# Designing a minibinder against a Bacteroidota EGF-like protein

The target is an EGF-like domain-containing protein from Bacteroidota.

Target sequence: MMSRNLLVIPVTLLMLTLTNCGDRRSCDDVVCGNNQSCINGNCYCLDGYEGPECQSIAAQKYVGNYTVVANCFQGSYIGAPFDFILWDGAYPNRVTFGNFMNQGSVDAFIYTSPANEGNIIEFAVNRGSFQANVSGQYLNNTGAGDILLNVQYYFGSQYGECQLTYYKQ

Starting minibinder: MEIFQSPKFIKVYQLARELFDKIKDDPSGAKELKKYMDELHENAQNEEFKDKLIKKLEKIIKER

All the structures and effects that follow are computed, and real binding may differ.

## Helix 1 and the target's strands

We begin with Arg17Ile and Phe20Tyr in the binder. Arg17 hydrogen-bonds to the target's Asn65 and lies against its Phe82 and Phe84, while Phe20 covers target residues Val63 to Asn65, Phe84 and Leu86. This mutant scores below the starting design, which remains the template, our best design so far. The mutant has no reliable placement, so we cannot trace the loss to either substitution.

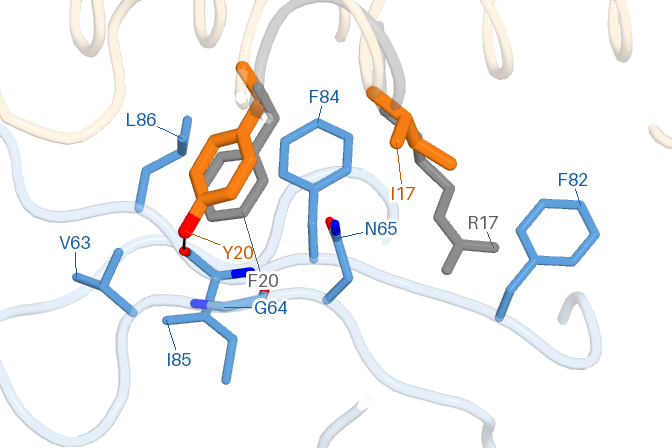
Phe20Tyr and Arg17Ile near Asn65, Phe84 and Leu86, with old side chains gray, new ones orange and target residues blue. Here and below, any dashes link polar atoms that lie close in one sampled model; a bond that most other predictions lack is treated as absent in the text.

Next is Tyr13Phe. Tyr13 sits against the target's Phe82, Phe84 and Asn99, hydrogen-bonding to Asp83 and the Phe82 backbone. The predicted effect is strongly positive, and this becomes the template. The ring keeps its packing without those bonds, suggesting that this aromatic patch prefers a nonpolar ring to a partly buried hydroxyl.

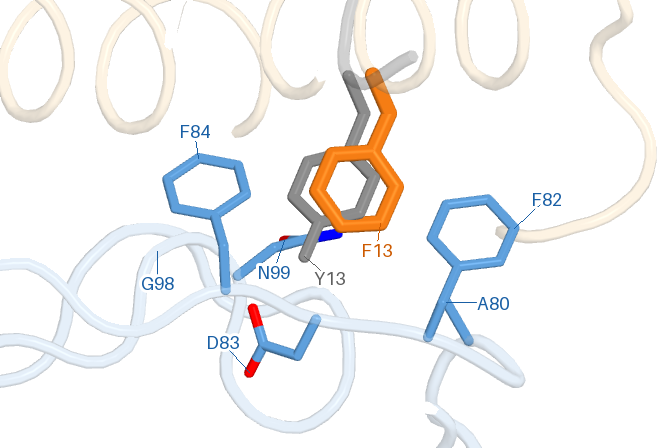
Tyr13Phe beside the target's Phe82, Asp83, Phe84 and Asn99.

Now take Phe4Tyr with Phe20Val. Phe4, in the binder's opening loop, has no lasting partner; Phe20 spans the target's Val63 to Asn65 and Phe84 to Leu86. The pair is predicted to be beneficial, and we carry both forward. Tyr4 hydrogen-bonds to the target's Asn102 backbone, while Val20 covers a smaller patch and binder Arg17 engages Asn65. Either a new anchor or a closer fit could be responsible.

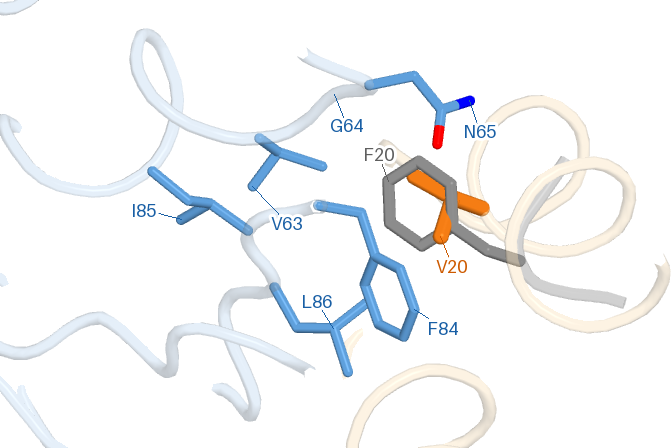
Phe20Val by the target's Gly64, Asn65, Phe84 and Leu86.

## Helix 2 and the flanking loops

Val20Phe comes with Ala30Pro. Val20 touches the target's Gly64, Asn65, Phe84 and Leu86, and Ala30, in helix 2, touches Leu86. This mutant scores far below the template. Phe20 regains the target's Val63 and Pro30 reaches Asp88, but the backbone bonds to Asn102 and Asn65 disappear. Proline may strain the helix, though the restored bulk could also contribute.

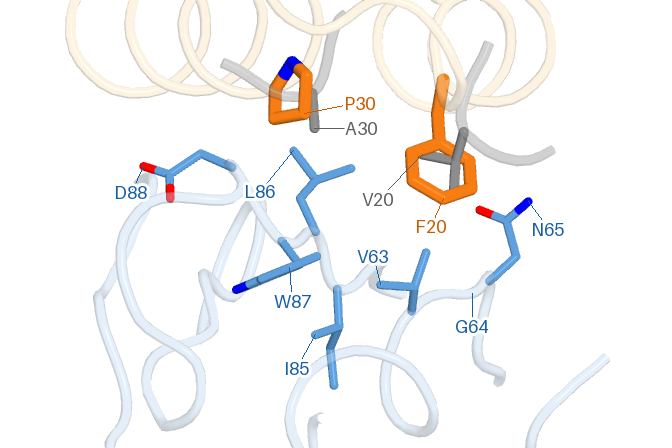
Val20Phe and Ala30Pro near the target's Val63, Leu86 and Asp88.

Consider Pro27Leu and His41Asn, at opposite ends of helix 2. Pro27 rests on the target's Trp87 to Gly89; His41 meets Gln103 and bonds to the Gly104 backbone. The combination is computed to be favorable and gives us a new template. Leu27 keeps Trp87 and Asp88, while Asn41 hydrogen-bonds to both the backbone and side chain of the target's Ser105. A short amide plausibly suits that spot, although leucine may share the credit.

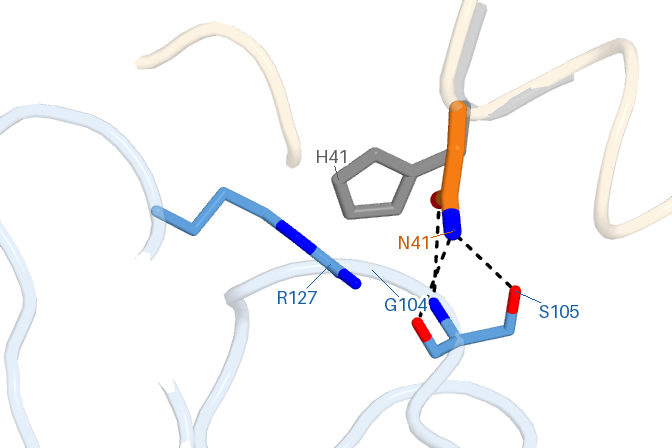
His41Asn near the target's Gly104, Ser105 and Arg127, with the old binder laid onto the new pose.

Then we have Tyr4His and Met37Phe. Tyr4 lies along the target's Asn102 to Gly104; Met37 touches Phe84 and bonds to Ser105 through a backbone hydrogen bond. The predicted effect is neutral, so the template stays. His4 keeps only Asn102, while Phe37 retains Phe84 and the bond and adds Gly98, perhaps compensating.

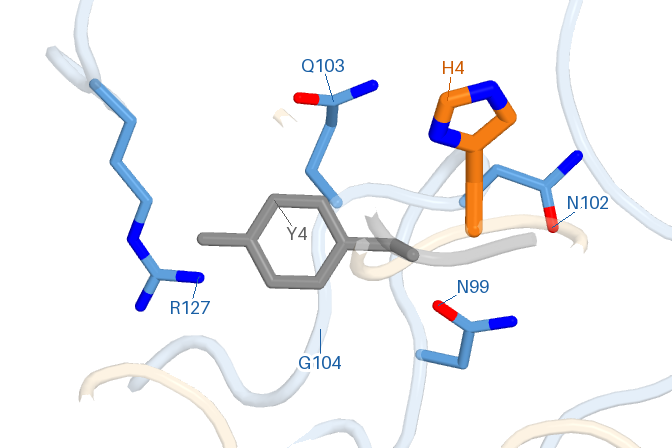
Tyr4His beside the target's Asn102, Gln103 and Gly104.

Our next mutant carries Val20Ile and Lys34Glu. Val20 now touches the target's Gly64 and Phe84. Lys34 crosses Leu86, Asp88 and Thr96 and forms a salt bridge with Asp107, despite the positive Arg94 nearby. The pair is predicted to be highly deleterious. No convincing complex emerges. Glutamate probably repels the target's two aspartates, though isoleucine's part is unresolved.

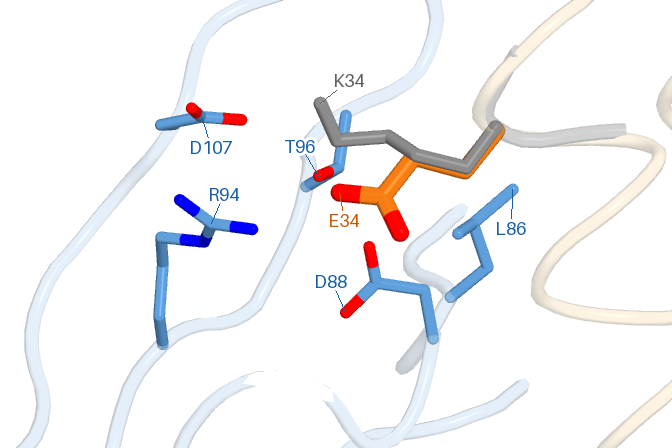
Lys34Glu, laid onto the template's pose, near the target's Asp88, Arg94 and Asp107.

With Ala30Gln and Asp38Ser, we replace an alanine that grazes the target's Leu86 to Asp88 and an aspartate close to the like-charged Asp107. Together they are predicted to be harmless, without displacing the template. Gln30 reaches the target's Val63 and Leu86 and bonds to the Trp87 backbone; Ser38 just brushes Ser105. Why added contacts and less repulsion bring no gain is unclear.

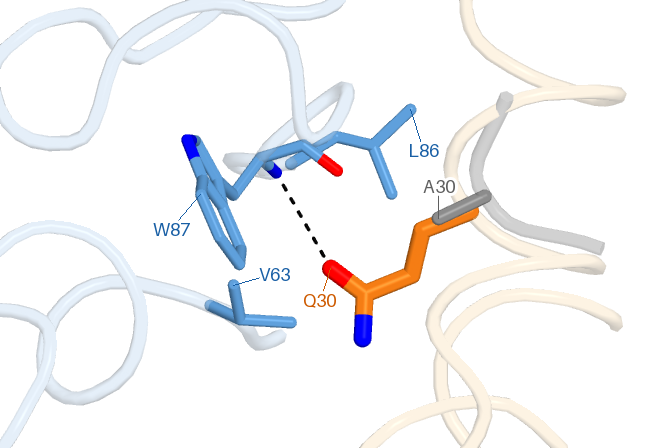
Ala30Gln beside the target's Val63, Leu86 and Trp87.

Turn to Tyr4Phe with Asn41Tyr. Tyr4 lines the target's Asn102 to Gly104, and Asn41 bonds to Ser105. Here the predicted effect is negative. Phe4 keeps the same partners, but Tyr41 leaves Ser105 for the target's Arg127, making the lost hydrogen bonds the likelier cause.

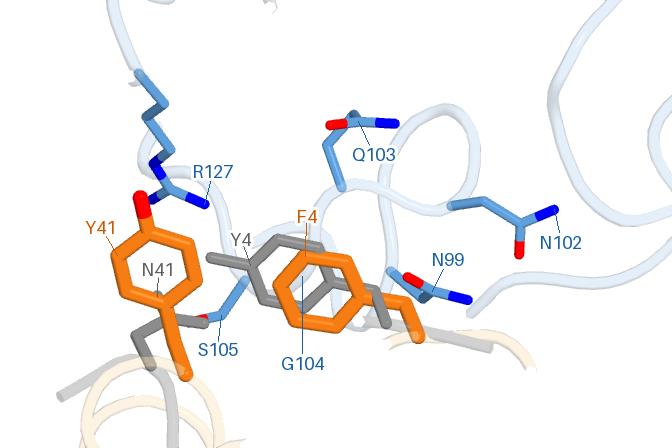
Tyr4Phe and Asn41Tyr near the target's Asn102 to Ser105 and Arg127.

## Around the target's Phe84 and Leu86

Back on helix 1, we try Ala16Arg and Asp21Ile. Ala16 faces the target's Phe84, and Asp21 hydrogen-bonds to Asn65. The result is computed to be very unfavorable. The binder's position becomes uncertain; arginine may crowd Phe84, and isoleucine cannot supply the side-chain hydrogen bond.

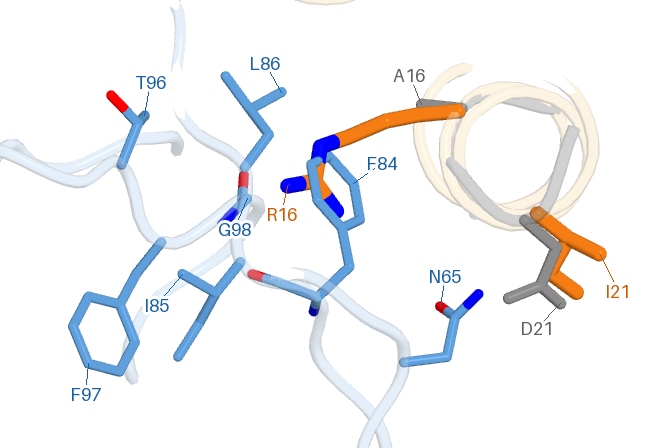
Ala16Arg and Asp21Ile, laid onto the template's pose, near the target's Asn65 and Phe84.

Ala16Gly and Arg17Gln alter the same face. Both original residues touch the target's Phe84, with Arg17 also meeting Phe82 and making a backbone hydrogen bond with Asn65. This mutant scores level with the template, which we keep. Gly16 hardly reaches Phe84, but Gln17 preserves that contact and the bond, so arginine's charge seems dispensable.

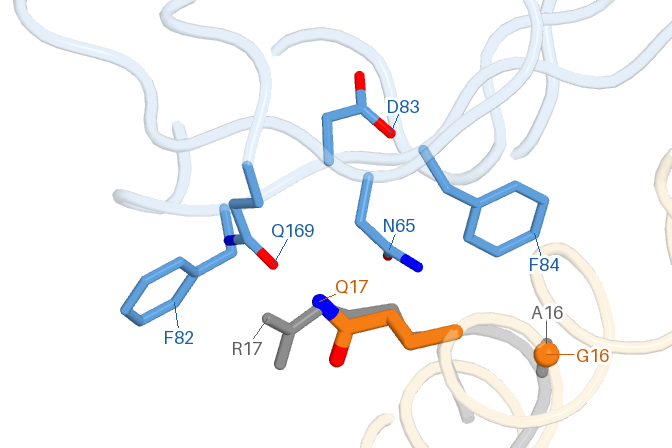
Arg17Gln and Ala16Gly by the target's Asn65, Phe82 and Phe84.

Now Lys34Phe joins Asn41Tyr, replacing the binder's partners for the target's Asp107 and Ser105. The predicted effect is sharply negative. We get no dependable pose, possibly because helix 2 gives up two polar anchors at once.

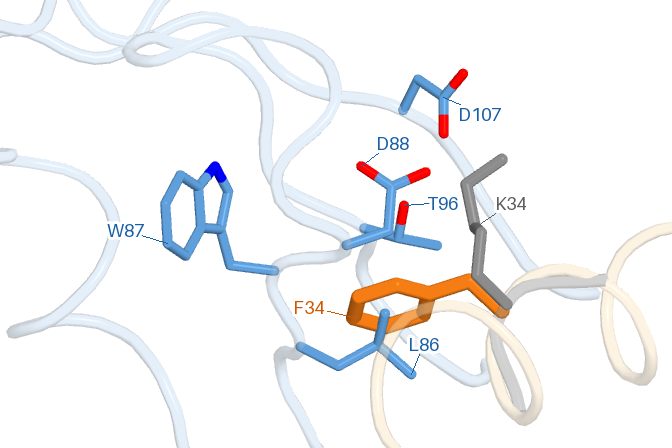
Lys34Phe, laid onto the template's pose, near the target's Leu86, Asp88 and Asp107.

Next come Gln5Glu and Leu27Ala. Gln5 touches the target's Asn102, while Leu27 leans on Trp87 and Asp88. The pair is predicted to be harmful. Glu5 finds no stable partner and Ala27 only skims Asp88, so either edge of the interface may have loosened.

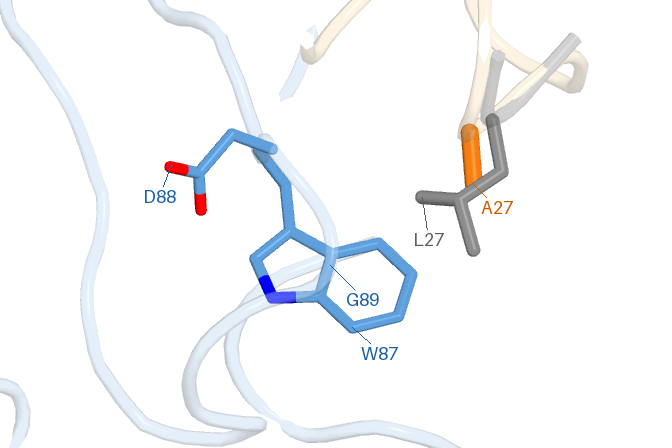
Leu27Ala beside the target's Trp87, Asp88 and Gly89.

Lys34Leu, on its own, changes the residue that crosses the target's Leu86, Asp88 and Thr96 and pairs with Asp107. It scores far below the template. Leucine still touches Leu86 and Thr96 but cannot form the salt bridge. We infer that the charge matters, and that nonpolar packing cannot replace it.

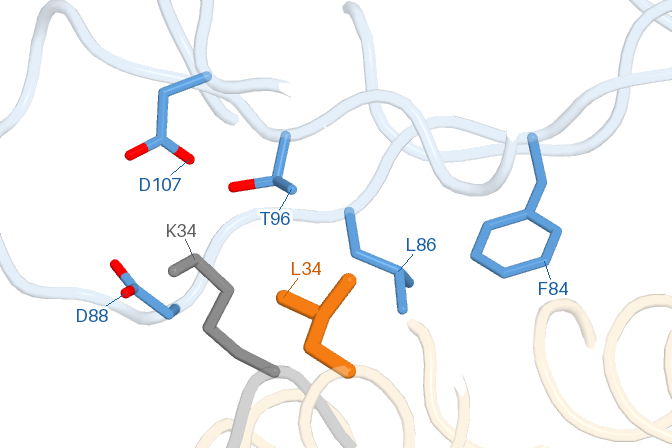
Lys34Leu among the target's Leu86, Asp88, Thr96 and Asp107.

Another mutant combines Lys34Leu with Met37Tyr. Lys34 pairs with the target's Asp107, and Met37 touches Phe84 and Ser105. This is computed to be strongly unfavorable. Leu34 keeps lysine's packing partners without the salt bridge, Tyr37 retains only Phe84, and binder Asn41 loses its bond to the Ser105 backbone. Losing lysine may be explanation enough.

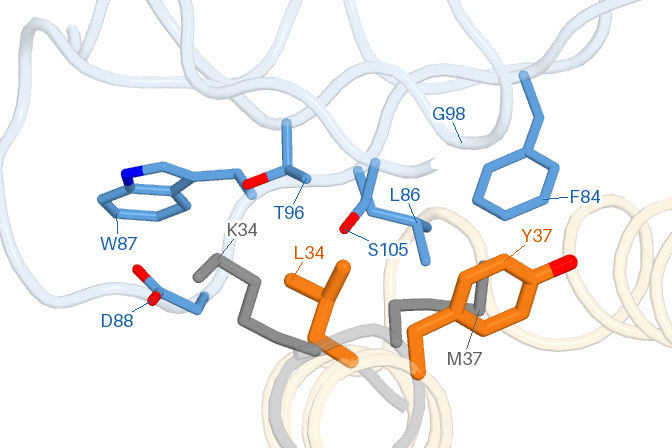
Lys34Leu and Met37Tyr near the target's Phe84, Leu86, Thr96 and Ser105.

Ala16Ser adds a hydroxyl to the small side chain facing the target's Phe84. It is predicted to be neutral, and the template stands. Serine keeps that contact, so small size probably matters more here than polarity.

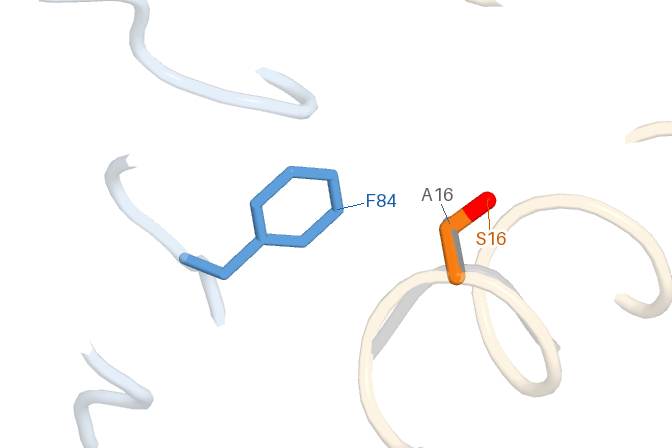
Ala16Ser against the target's Phe84.

## The target's Asn102 to Ser105 segment

We now pair Tyr4Phe with Asn41His. Tyr4 runs along the target's Asn102 to Gly104, and Asn41 holds Ser105. The predicted effect is heavily negative. Phe4 packs as before, while His41 hydrogen-bonds to the target's Arg127 instead, and binder Met37 also loses Ser105. The new bond seems a poor exchange.

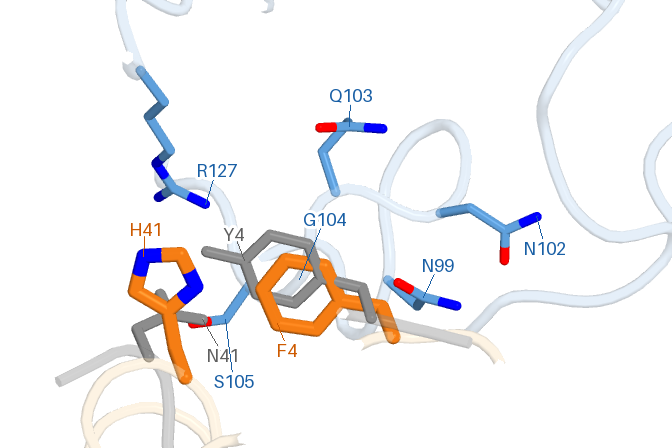
Tyr4Phe and Asn41His near the target's Asn102 to Ser105 and Arg127.

Ile3Pro and Asn41Asp change a loop residue with no consistent contact and the amide bonded to the target's Ser105. They score about the same as the template, which stays. Pro3 remains unengaged; Asp41 keeps both Ser105 hydrogen bonds and adds a salt bridge to the target's Arg127. Preserving those bonds appears to count for more than adding charge.

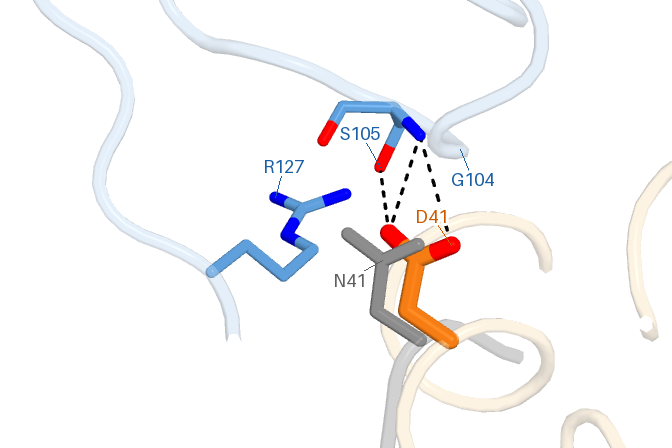
Asn41Asp by the target's Gly104, Ser105 and Arg127.

Asn41Tyr alone replaces that same partner of the target's Ser105. It is predicted to be very harmful. The ring lies against the target's Gln103, Gly104 and Arg127 without bonding to Ser105, supporting the idea that this position needs a short polar side chain. The contacts do not explain why the loss was milder alongside Tyr4Phe.

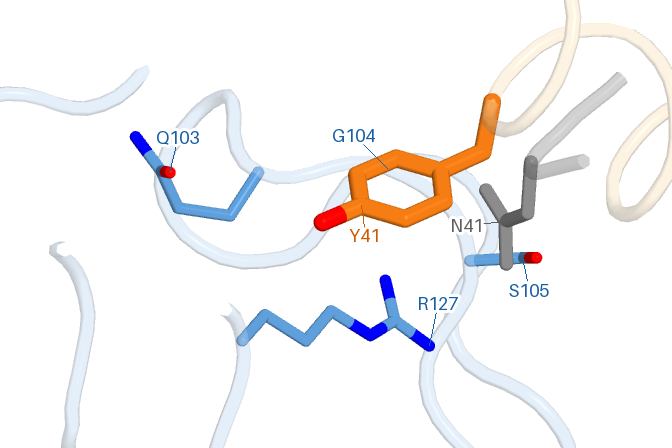
Asn41Tyr near the target's Gln103, Gly104, Ser105 and Arg127.

## What this target wants

The best design carries Phe4Tyr, Tyr13Phe, Phe20Val, Pro27Leu and His41Asn. It scores far above the start, with a confidently predicted interface.

Final minibinder: MEIYQSPKFIKVFQLARELVDKIKDDLSGAKELKKYMDELNENAQNEEFKDKLIKKLEKIIKER

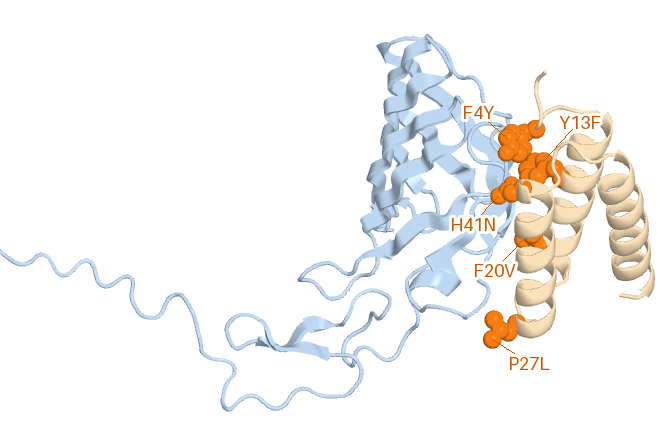
The whole final complex, target pale blue and binder pale orange, with side chains that differ from the start as orange spheres.

On binder helix 1, the predictions favor phenylalanine over tyrosine at 13, against the target's Phe82 and Phe84. They also favor a small residue at 16 and, less certainly, valine at 20 and an Asn65 hydrogen-bond partner at 21. Position 17 appears to accept glutamine.

On helix 2, they favor lysine at 34, paired with the target's Asp107, and asparagine or aspartate at 41, bonded to Ser105. Methionine or phenylalanine at 37 can cover the target's Phe84. At the edges, binder Leu27 against Trp87 and Tyr4 along Asn102 to Gly104 look useful, though neither is tested alone.

The predictions argue most clearly against losing the positive charge at 34 or putting a ring at 41. Arginine at 16 and proline at 30 are also suspect, but that evidence comes only from paired substitutions.